Researcher: Which surface does this nanobody cover on its target, a type II toxin-antitoxin system YafQ family toxin from Bacteroidales?

The target sequence is: MKTLKITTQFKKDLKRYKNRTKVIEKLEFILGLLQNELPIPEENKPHPLTGNYRGHMECHVENDTLLIWWDKESDIIKLVRFGTHSELF

The starting nanobody is: EVQLVESGGGLVQPGRSLTLSCAASGFTAGRMKMGWYRQAPGKQRELVAAISLLFEDYADSVKGRFTISRDNAKNSIYLQMNSLRPEDTALYYCAARPYIEEPYYWGQGTQVTVSS

The two are predicted to dock like this:
Amino acid sequence: MKTLKITTQFKKDLKRYKNRTKVIEKLEFILGLLQNELPIPEENKPHPLTGNYRGHMECHVENDTLLIWWDKESDIIKLVRFGTHSELF
Amino acid sequence: EVQLVESGGGLVQPGRSLTLSCAASGFTAGRMKMGWYRQAPGKQRELVAAISLLFEDYADSVKGRFTISRDNAKNSIYLQMNSLRPEDTALYYCAARPYIEEPYYWGQGTQVTVSS
């Protein structure tokens, strides 16, 4: 079981979605999978990123929201960004 | 089979503290939203505290006095209740929700009575 590390920027990103109950519920489901080292479903399209986020992973949470995380540290999943493509890129 | 077993209730004087425990079996506590609810006689069941992967949440009436925590090694959650008041008297329930669309699972409850 891995530890979730919440970055300051992720916390800020998350505030926009605090009252979006369905979005938060789906996000927490995916975070549960990551914490327990279980595969993310293919419909969420998990994949590595390039450019400024080289080495980071991304998946879709709802149709238009994305989760970006870093999993290269032992026993840690670092939560980096959450939001729509336009908000994050 | 999902089971939730509460313990730690009792009769205490105002201003004292209690710790409630909820032992979970049939699932891993870290994979669920879990929480404490309470129901006083003649009232509706209300949320006291909840713990998820992202948030801890508290009813306004208990903020600063109660603390929810989780121990994944013991597959348990806890409610530390400080500065207890007579209005905290209720049957306290542990609850768990494994997924977005599944119903909550409920324990049988543990009675907390705050009286002089």

Modeller: It covers a mostly helical face. With each chain numbered sequentially, the binder's CDR2 loop lays L53, L54 and F55 over a hydrophobic patch of target L4, L14, I24, L27 and L31, while binder S52 hydrogen-bonds to target E28. In CDR3, R97 forms a salt bridge with target E25, and Y99 rests on target F29. All structures and changes in binding here are computed rather than measured.

Researcher: Take the best design so far as the baseline. Would the L54M/Y99D variant bind more weakly than that, or more strongly?

Modeller: More weakly, the prediction says. Binder L54 sits among target L14, L27, E28 and L31, and Y99 covers target F29. The variant has no reliable placement, so its contacts are unknown. Either a more flexible chain in the patch or a charge replacing the ring could be responsible.

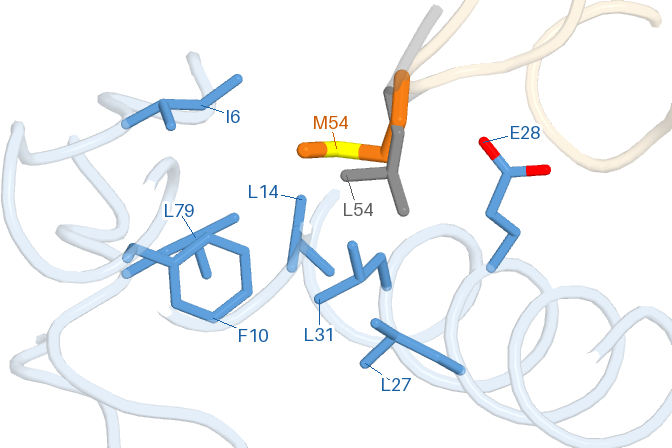
Binder L54M near target L14, L27, E28 and L31, with the old side chain gray, the new one orange and target residues blue. Throughout, dashed lines are the polar contacts of just the one model drawn; a bond that most other predictions lack is treated as absent in the text.

Researcher: Is F55G/R97Y/Y99L likely to harm binding?

Modeller: Yes, harm is predicted. It removes the rings lying against target L14, I24 and F29, along with the charge paired with target E25. No dependable complex emerges, and the three effects cannot be separated.

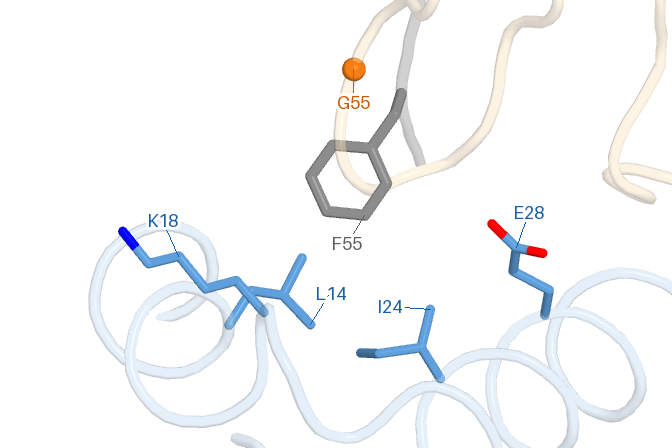
Binder F55G beside target L14, K18, I24 and E28.

Researcher: Does L53M/I100T retain less affinity than the baseline?

Modeller: No, it is predicted to hold far more, and it becomes the baseline. M53 keeps leucine's contacts with target L4 and L31, while T100 meets target G32 and L33, where I100 has no stable contact. The smaller threonine may fit closer against the helix, though either mutation could supply the gain.

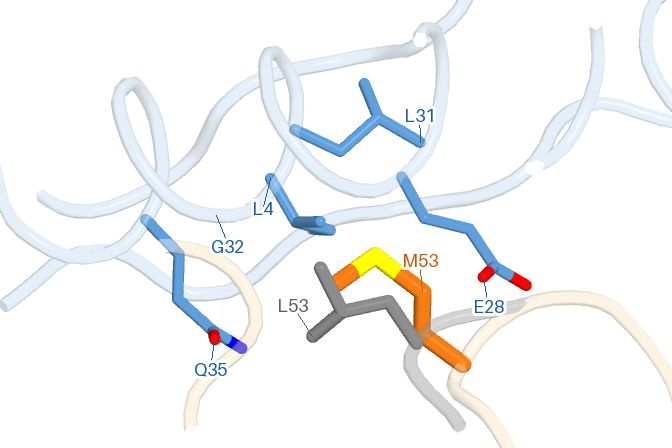
Binder L53M among target L4, E28, L31, G32 and Q35.

Researcher: What's K33Y/L54H/F55Y likely to do to binding?

Modeller: Diminish it greatly, in the model, which cannot place this variant with confidence. Binder K33 gives up the charge that pairs with target E28, and positions 54 and 55 bring polar groups to the patch around target L14. Burying those without partners may be costly.

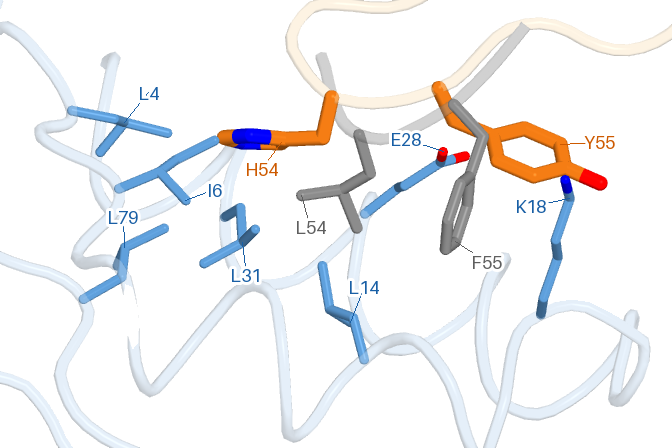
Binder L54H/F55Y, laid onto the earlier design's pose, near target L14, K18, E28 and L31.

Researcher: Would one anticipate R31N/F55L/E101S binding less well than the baseline?

Modeller: No, comparable binding is anticipated, so the baseline stays. N31 keeps arginine's contact with target M1 and turns packing against target Q35 into a hydrogen bond. L55 covers target L14, K18 and I24 as phenylalanine does, suggesting the ring is dispensable. Position 101 has no lasting contact either way.

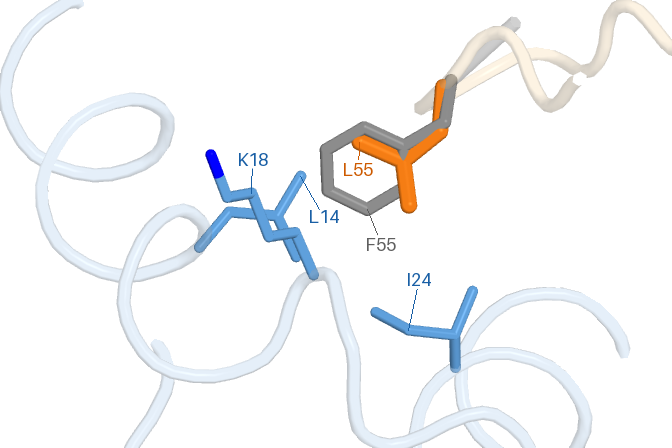
Binder F55L beside target L14, K18 and I24.

Researcher: Estimate whether R31D/F55M/P103R improves, impairs or maintains binding.

Modeller: It is predicted to improve binding, and all three mutations carry forward. D31 still touches target M1 and now hydrogen-bonds to target Q35. M55 keeps target L14 and I24 but drops K18, while position 103 stays off the interface. The cause is unclear, since N31 makes a hydrogen bond to the same partner in a variant with no gain.

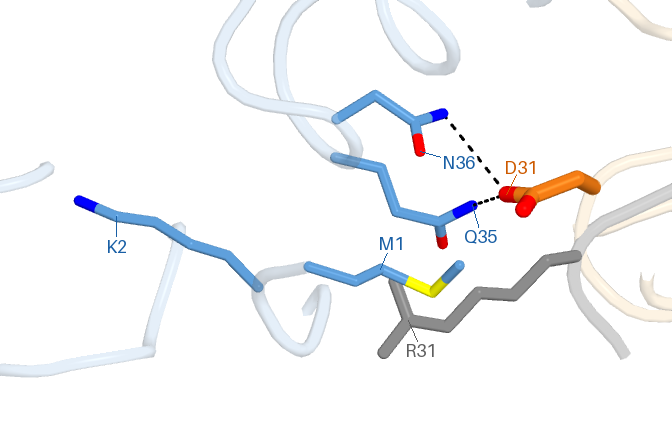
Binder R31D near target M1, K2, Q35 and N36.

Researcher: Would K33N/Y99F bind more weakly than this baseline, or more strongly?

Modeller: Far more weakly, as modelled. Position 33 only grazes target E28 before and after. Without its hydroxyl, the ring at 99 moves from target E28 to G32, and binder T100 loses target L33. Disturbed CDR3 packing may matter, as may removing a positive charge near an acidic stretch of helix.

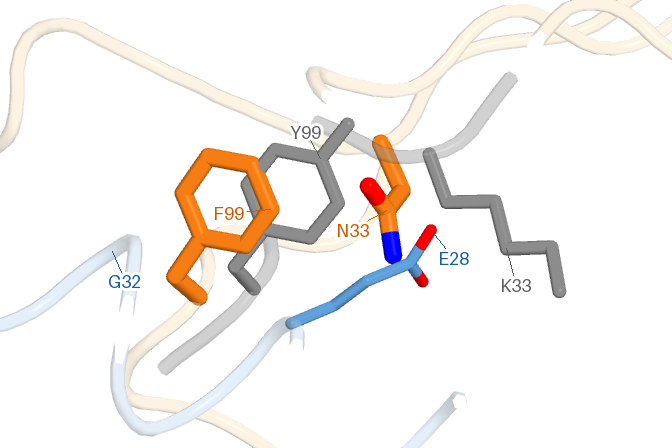
Binder Y99F/K33N with target E28 and G32.

Researcher: Is L54D/R97Y likely to be harmful?

Modeller: Yes, the predicted harm is large. D54 abandons leucine's contacts for target K11, and Y97 lacks even arginine's faint contact with target E25. The binder shifts: its M53 moves from target L4 to L14, and its D31 from target M1 to T3 and L4. Aspartate is costly to strip of water, which plausibly drives it from the hydrophobic patch.

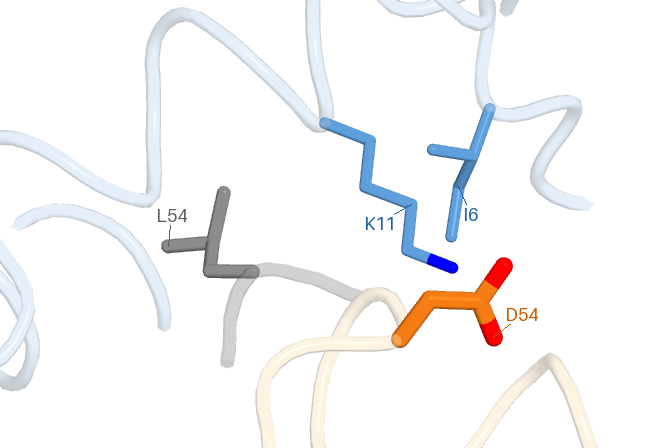
Binder L54D near target I6 and K11, with the old binder laid onto the new pose.

Researcher: Does S52G/L54M/T100H retain less affinity?

Modeller: Yes, far less is predicted. G52 loses serine's hydrogen bond to target E28, although the backbone of binder M53 picks one up. M54 loses target L31. H100 keeps target L33 and adds target G32, L38 and a hydrogen bond to N36. Those additions apparently cannot offset the losses in CDR2, or are themselves a poor fit.

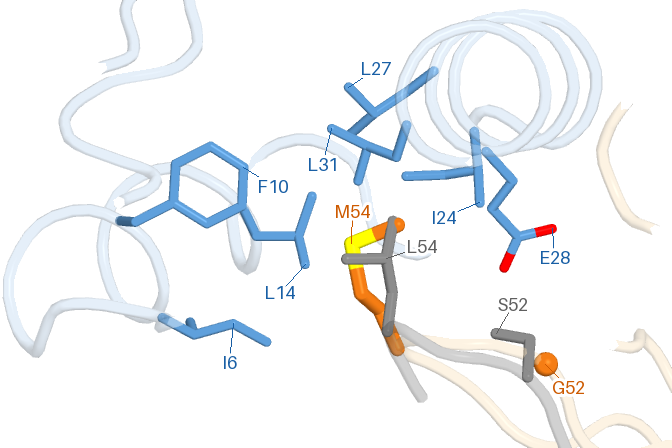
Binder L54M/S52G near target L14, I24, L27, E28 and L31.

Researcher: What's L54F/M55D/Y99F likely to do?

Modeller: It is expected to diminish binding. F54 loses target L27 but reaches target I6, F10 and L79, while D55 lets go of target L14 and I24. F99 stays against target E28. Among other shifts, binder K33 pairs with target E25 and binder D31 loses its hydrogen bond. A charge at 55 may cost more than the larger ring gains, but neither is tested alone.

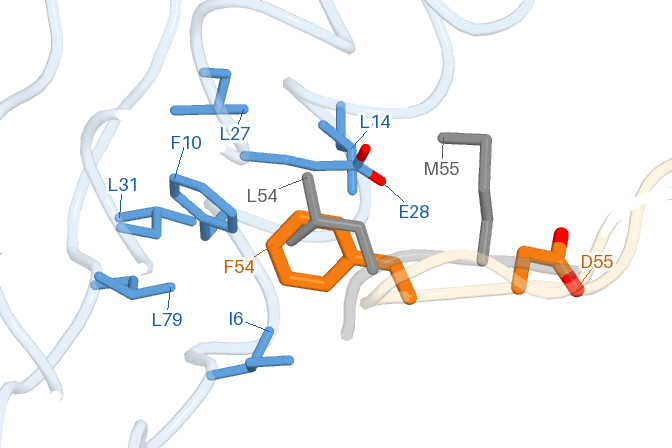
Binder L54F/M55D with target I6, F10, L14, L27, L31 and L79.

Researcher: Would one anticipate D31S/M55Y/Y99R binding less well?

Modeller: Yes, much weaker binding is anticipated. The baseline has D31 on target M1 and Q35, M55 on target L14 and I24, and Y99 on target E28. All three loops change together and the variant's position is uncertain, so no single cause stands out.

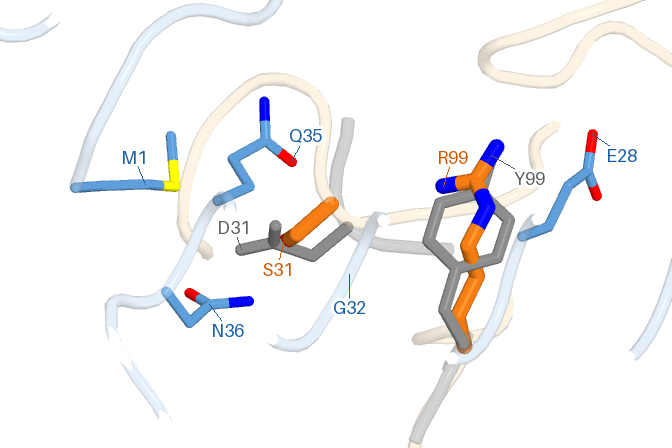
Binder Y99R/D31S with target M1, E28, G32, Q35 and N36.

Researcher: Estimate whether G30S/D31N/M55L improves, impairs or maintains binding.

Modeller: It maintains predicted binding, leaving the baseline in place. Position 30 still just brushes target Q35. N31 loses the hydrogen bond and only skims target M1, Q35 and N36, while L55 keeps target I24 but not L14. These contacts seem to have some slack.

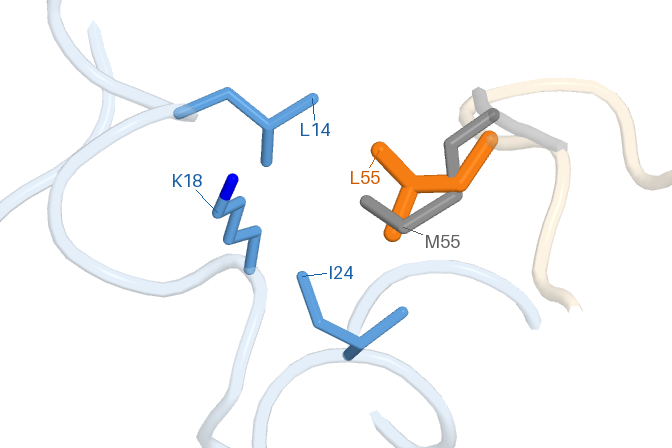
Binder M55L beside target L14, K18 and I24.

Researcher: Would S52R/L54H/T100A bind more weakly, or more strongly?

Modeller: Much more weakly, by prediction, with no trustworthy bound arrangement. Arginine might seem to suit target E28, but it may not fit where the small serine makes its hydrogen bond. Histidine also puts polarity in leucine's hydrophobic seat, and alanine shortens the side chain resting on target L33.

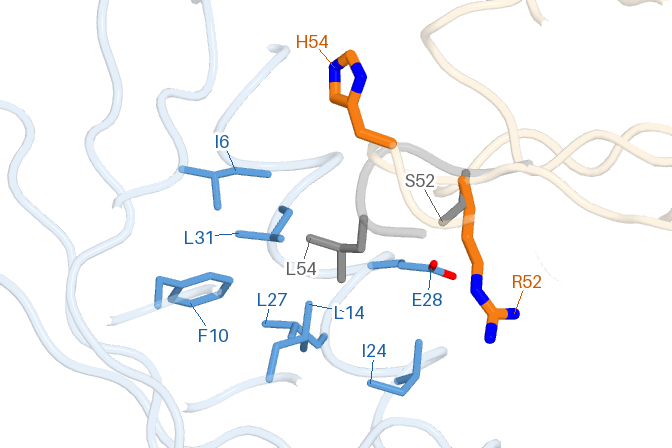
Binder L54H/S52R, laid onto the earlier design's pose, near target L14, I24, L27, E28 and L31.

Researcher: Is G30S/E56I likely to harm binding?

Modeller: No, it is predicted to be neutral, and the baseline stays. Serine, like glycine, makes only glancing contact with target Q35, and neither residue at 56 engages the target steadily.

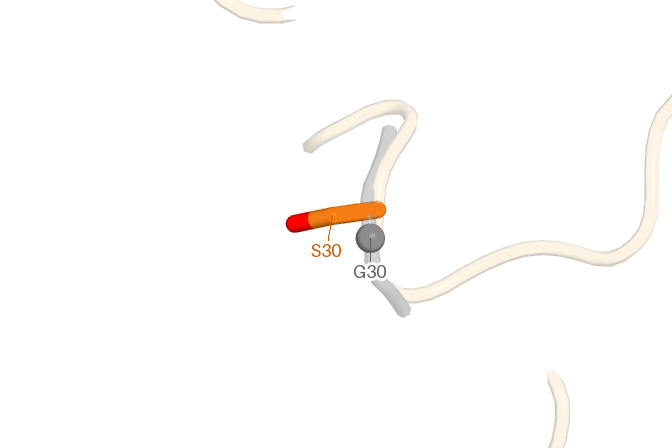
Binder G30S, with no target residue close enough to draw.

Researcher: Does G30K/S52Y retain less affinity than the baseline?

Modeller: Yes, its computed affinity is far lower, and it finds no convincing pose. G30 lies at the rim by target Q35, whereas S52 hydrogen-bonds to target E28 in the middle of the site. Crowding by tyrosine is the likelier explanation, though lysine may contribute.

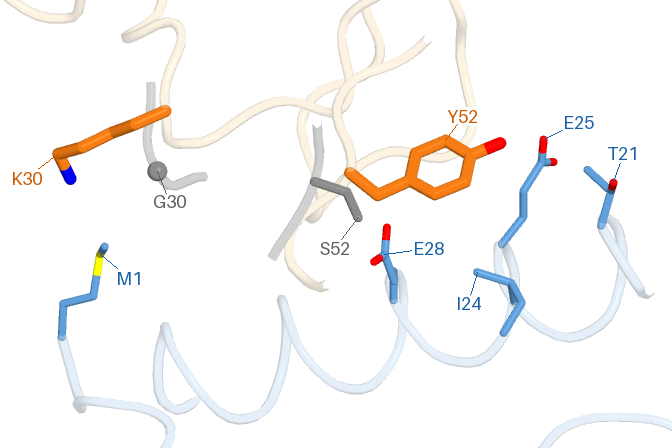
Binder S52Y/G30K with target M1, T21, I24, E25 and E28.

Researcher: What's D31E/L54R likely to do to binding?

Modeller: Diminish it sharply, according to the prediction, which leaves the new contacts unresolved. Glutamate lengthens the side chain by target M1 and Q35, a modest change. Arginine brings a charge to the spot among target L14, L27 and L31, probably the larger problem.

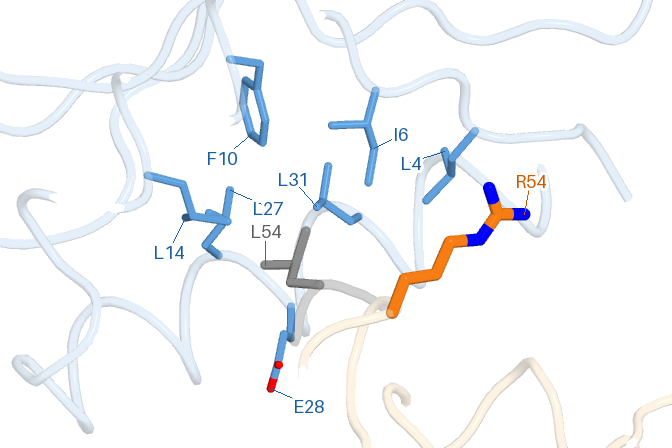
Binder L54R, laid onto the earlier design's pose, among target I6, F10, L14, L27, E28 and L31.

Researcher: Would one anticipate T28R/D57Q/E101S binding less well?

Modeller: No, better binding is anticipated, and this becomes the baseline. None of these positions holds a steady target contact before or after. Elsewhere, binder T100 gains target G32, and binder D31 loses its hydrogen bond to target Q35. A more positive binder might suit target E25 and E28, but the contacts do not explain the gain.

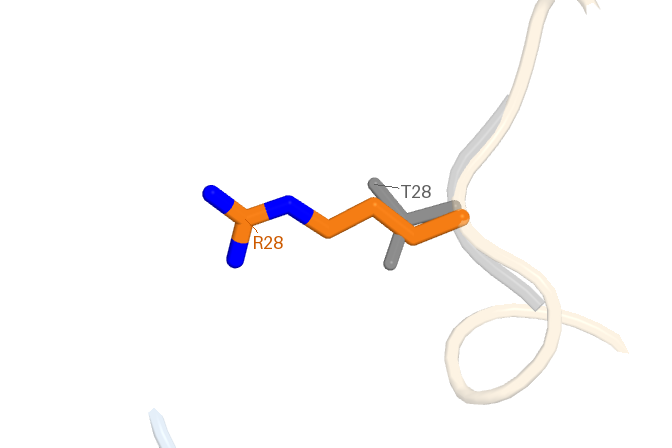
Binder T28R, with the old binder laid onto the new pose and no target residue close enough to draw.

Researcher: Estimate whether A29V/E56I improves, impairs or maintains binding.

Modeller: It improves predicted binding, and both mutations are kept. Neither position has a stable target contact, old or new. However, binder K33 switches its salt bridge from target E28 to E25, binder M53 adds target E28, and binder L54 adds target I24. The effect may be indirect, through loop shape. E56I also appears in a neutral variant, but on another baseline, so A29V cannot take sole credit.

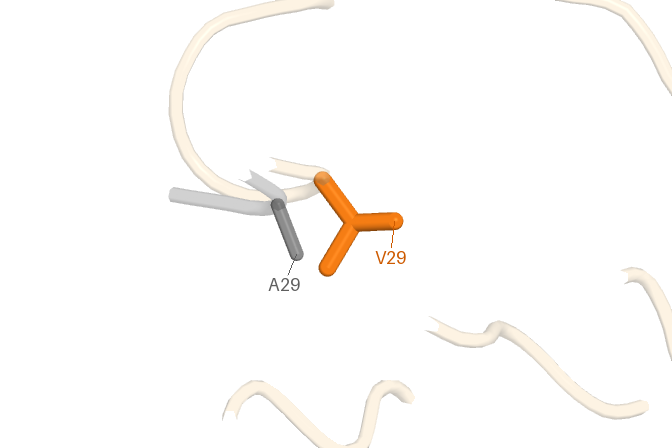
Binder A29V, with no target residue near enough to show.

Researcher: Which design is best overall?

Modeller: The one carrying T28R/A29V/R31D/L53M/F55M/E56I/D57Q/I100T/E101S/P103R. It has a confidently modelled interface and is predicted to bind far better than the start.

Its sequence is: EVQLVESGGGLVQPGRSLTLSCAASGFRVGDMKMGWYRQAPGKQRELVAAISMLMIQYADSVKGRFTISRDNAKNSIYLQMNSLRPEDTALYYCAARPYTSERYYWGQGTQVTVSS

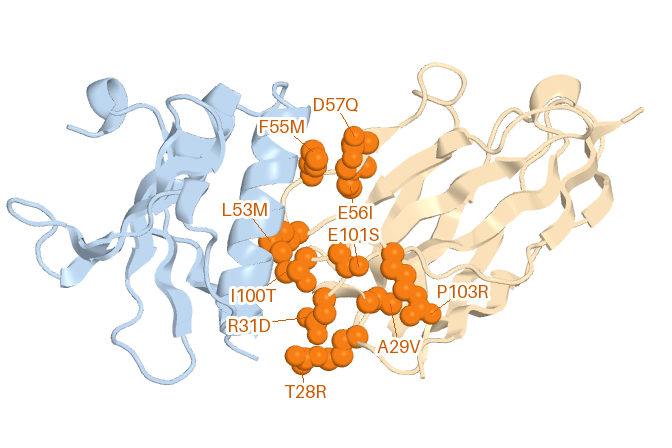
The whole final complex, with the target pale blue, the binder pale orange and side chains that differ from the start as orange spheres.

Researcher: So what does this target want from a binder?

Modeller: The predictions favor a hydrophobic CDR2 centered on leucine at 54, which lies against target L14, I24, L27, E28 and L31. Methionine at 53 covers target L4, E28 and L31. Position 55 accepts methionine, leucine or phenylalanine beside target I24.

Around that core, they favor a small hydrogen-bonding serine at 52 and a tyrosine at 99, both on target E28, a lysine at 33 for target E25 or E28, and a compact threonine at 100 against target G32 and L33. Binder position 31, by target M1, seems more forgiving.

They disfavor charged or polar residues at 54, glycine, aspartate or tyrosine at 55, and either bulk or glycine at 52. Every variant replacing binder K33, S52, L54 or Y99 fares worse, even with a hydrophobic substitute at 54. Because the mutations come in groups, each position's role is an inference, but the predictions favor keeping those four and varying the residues around them.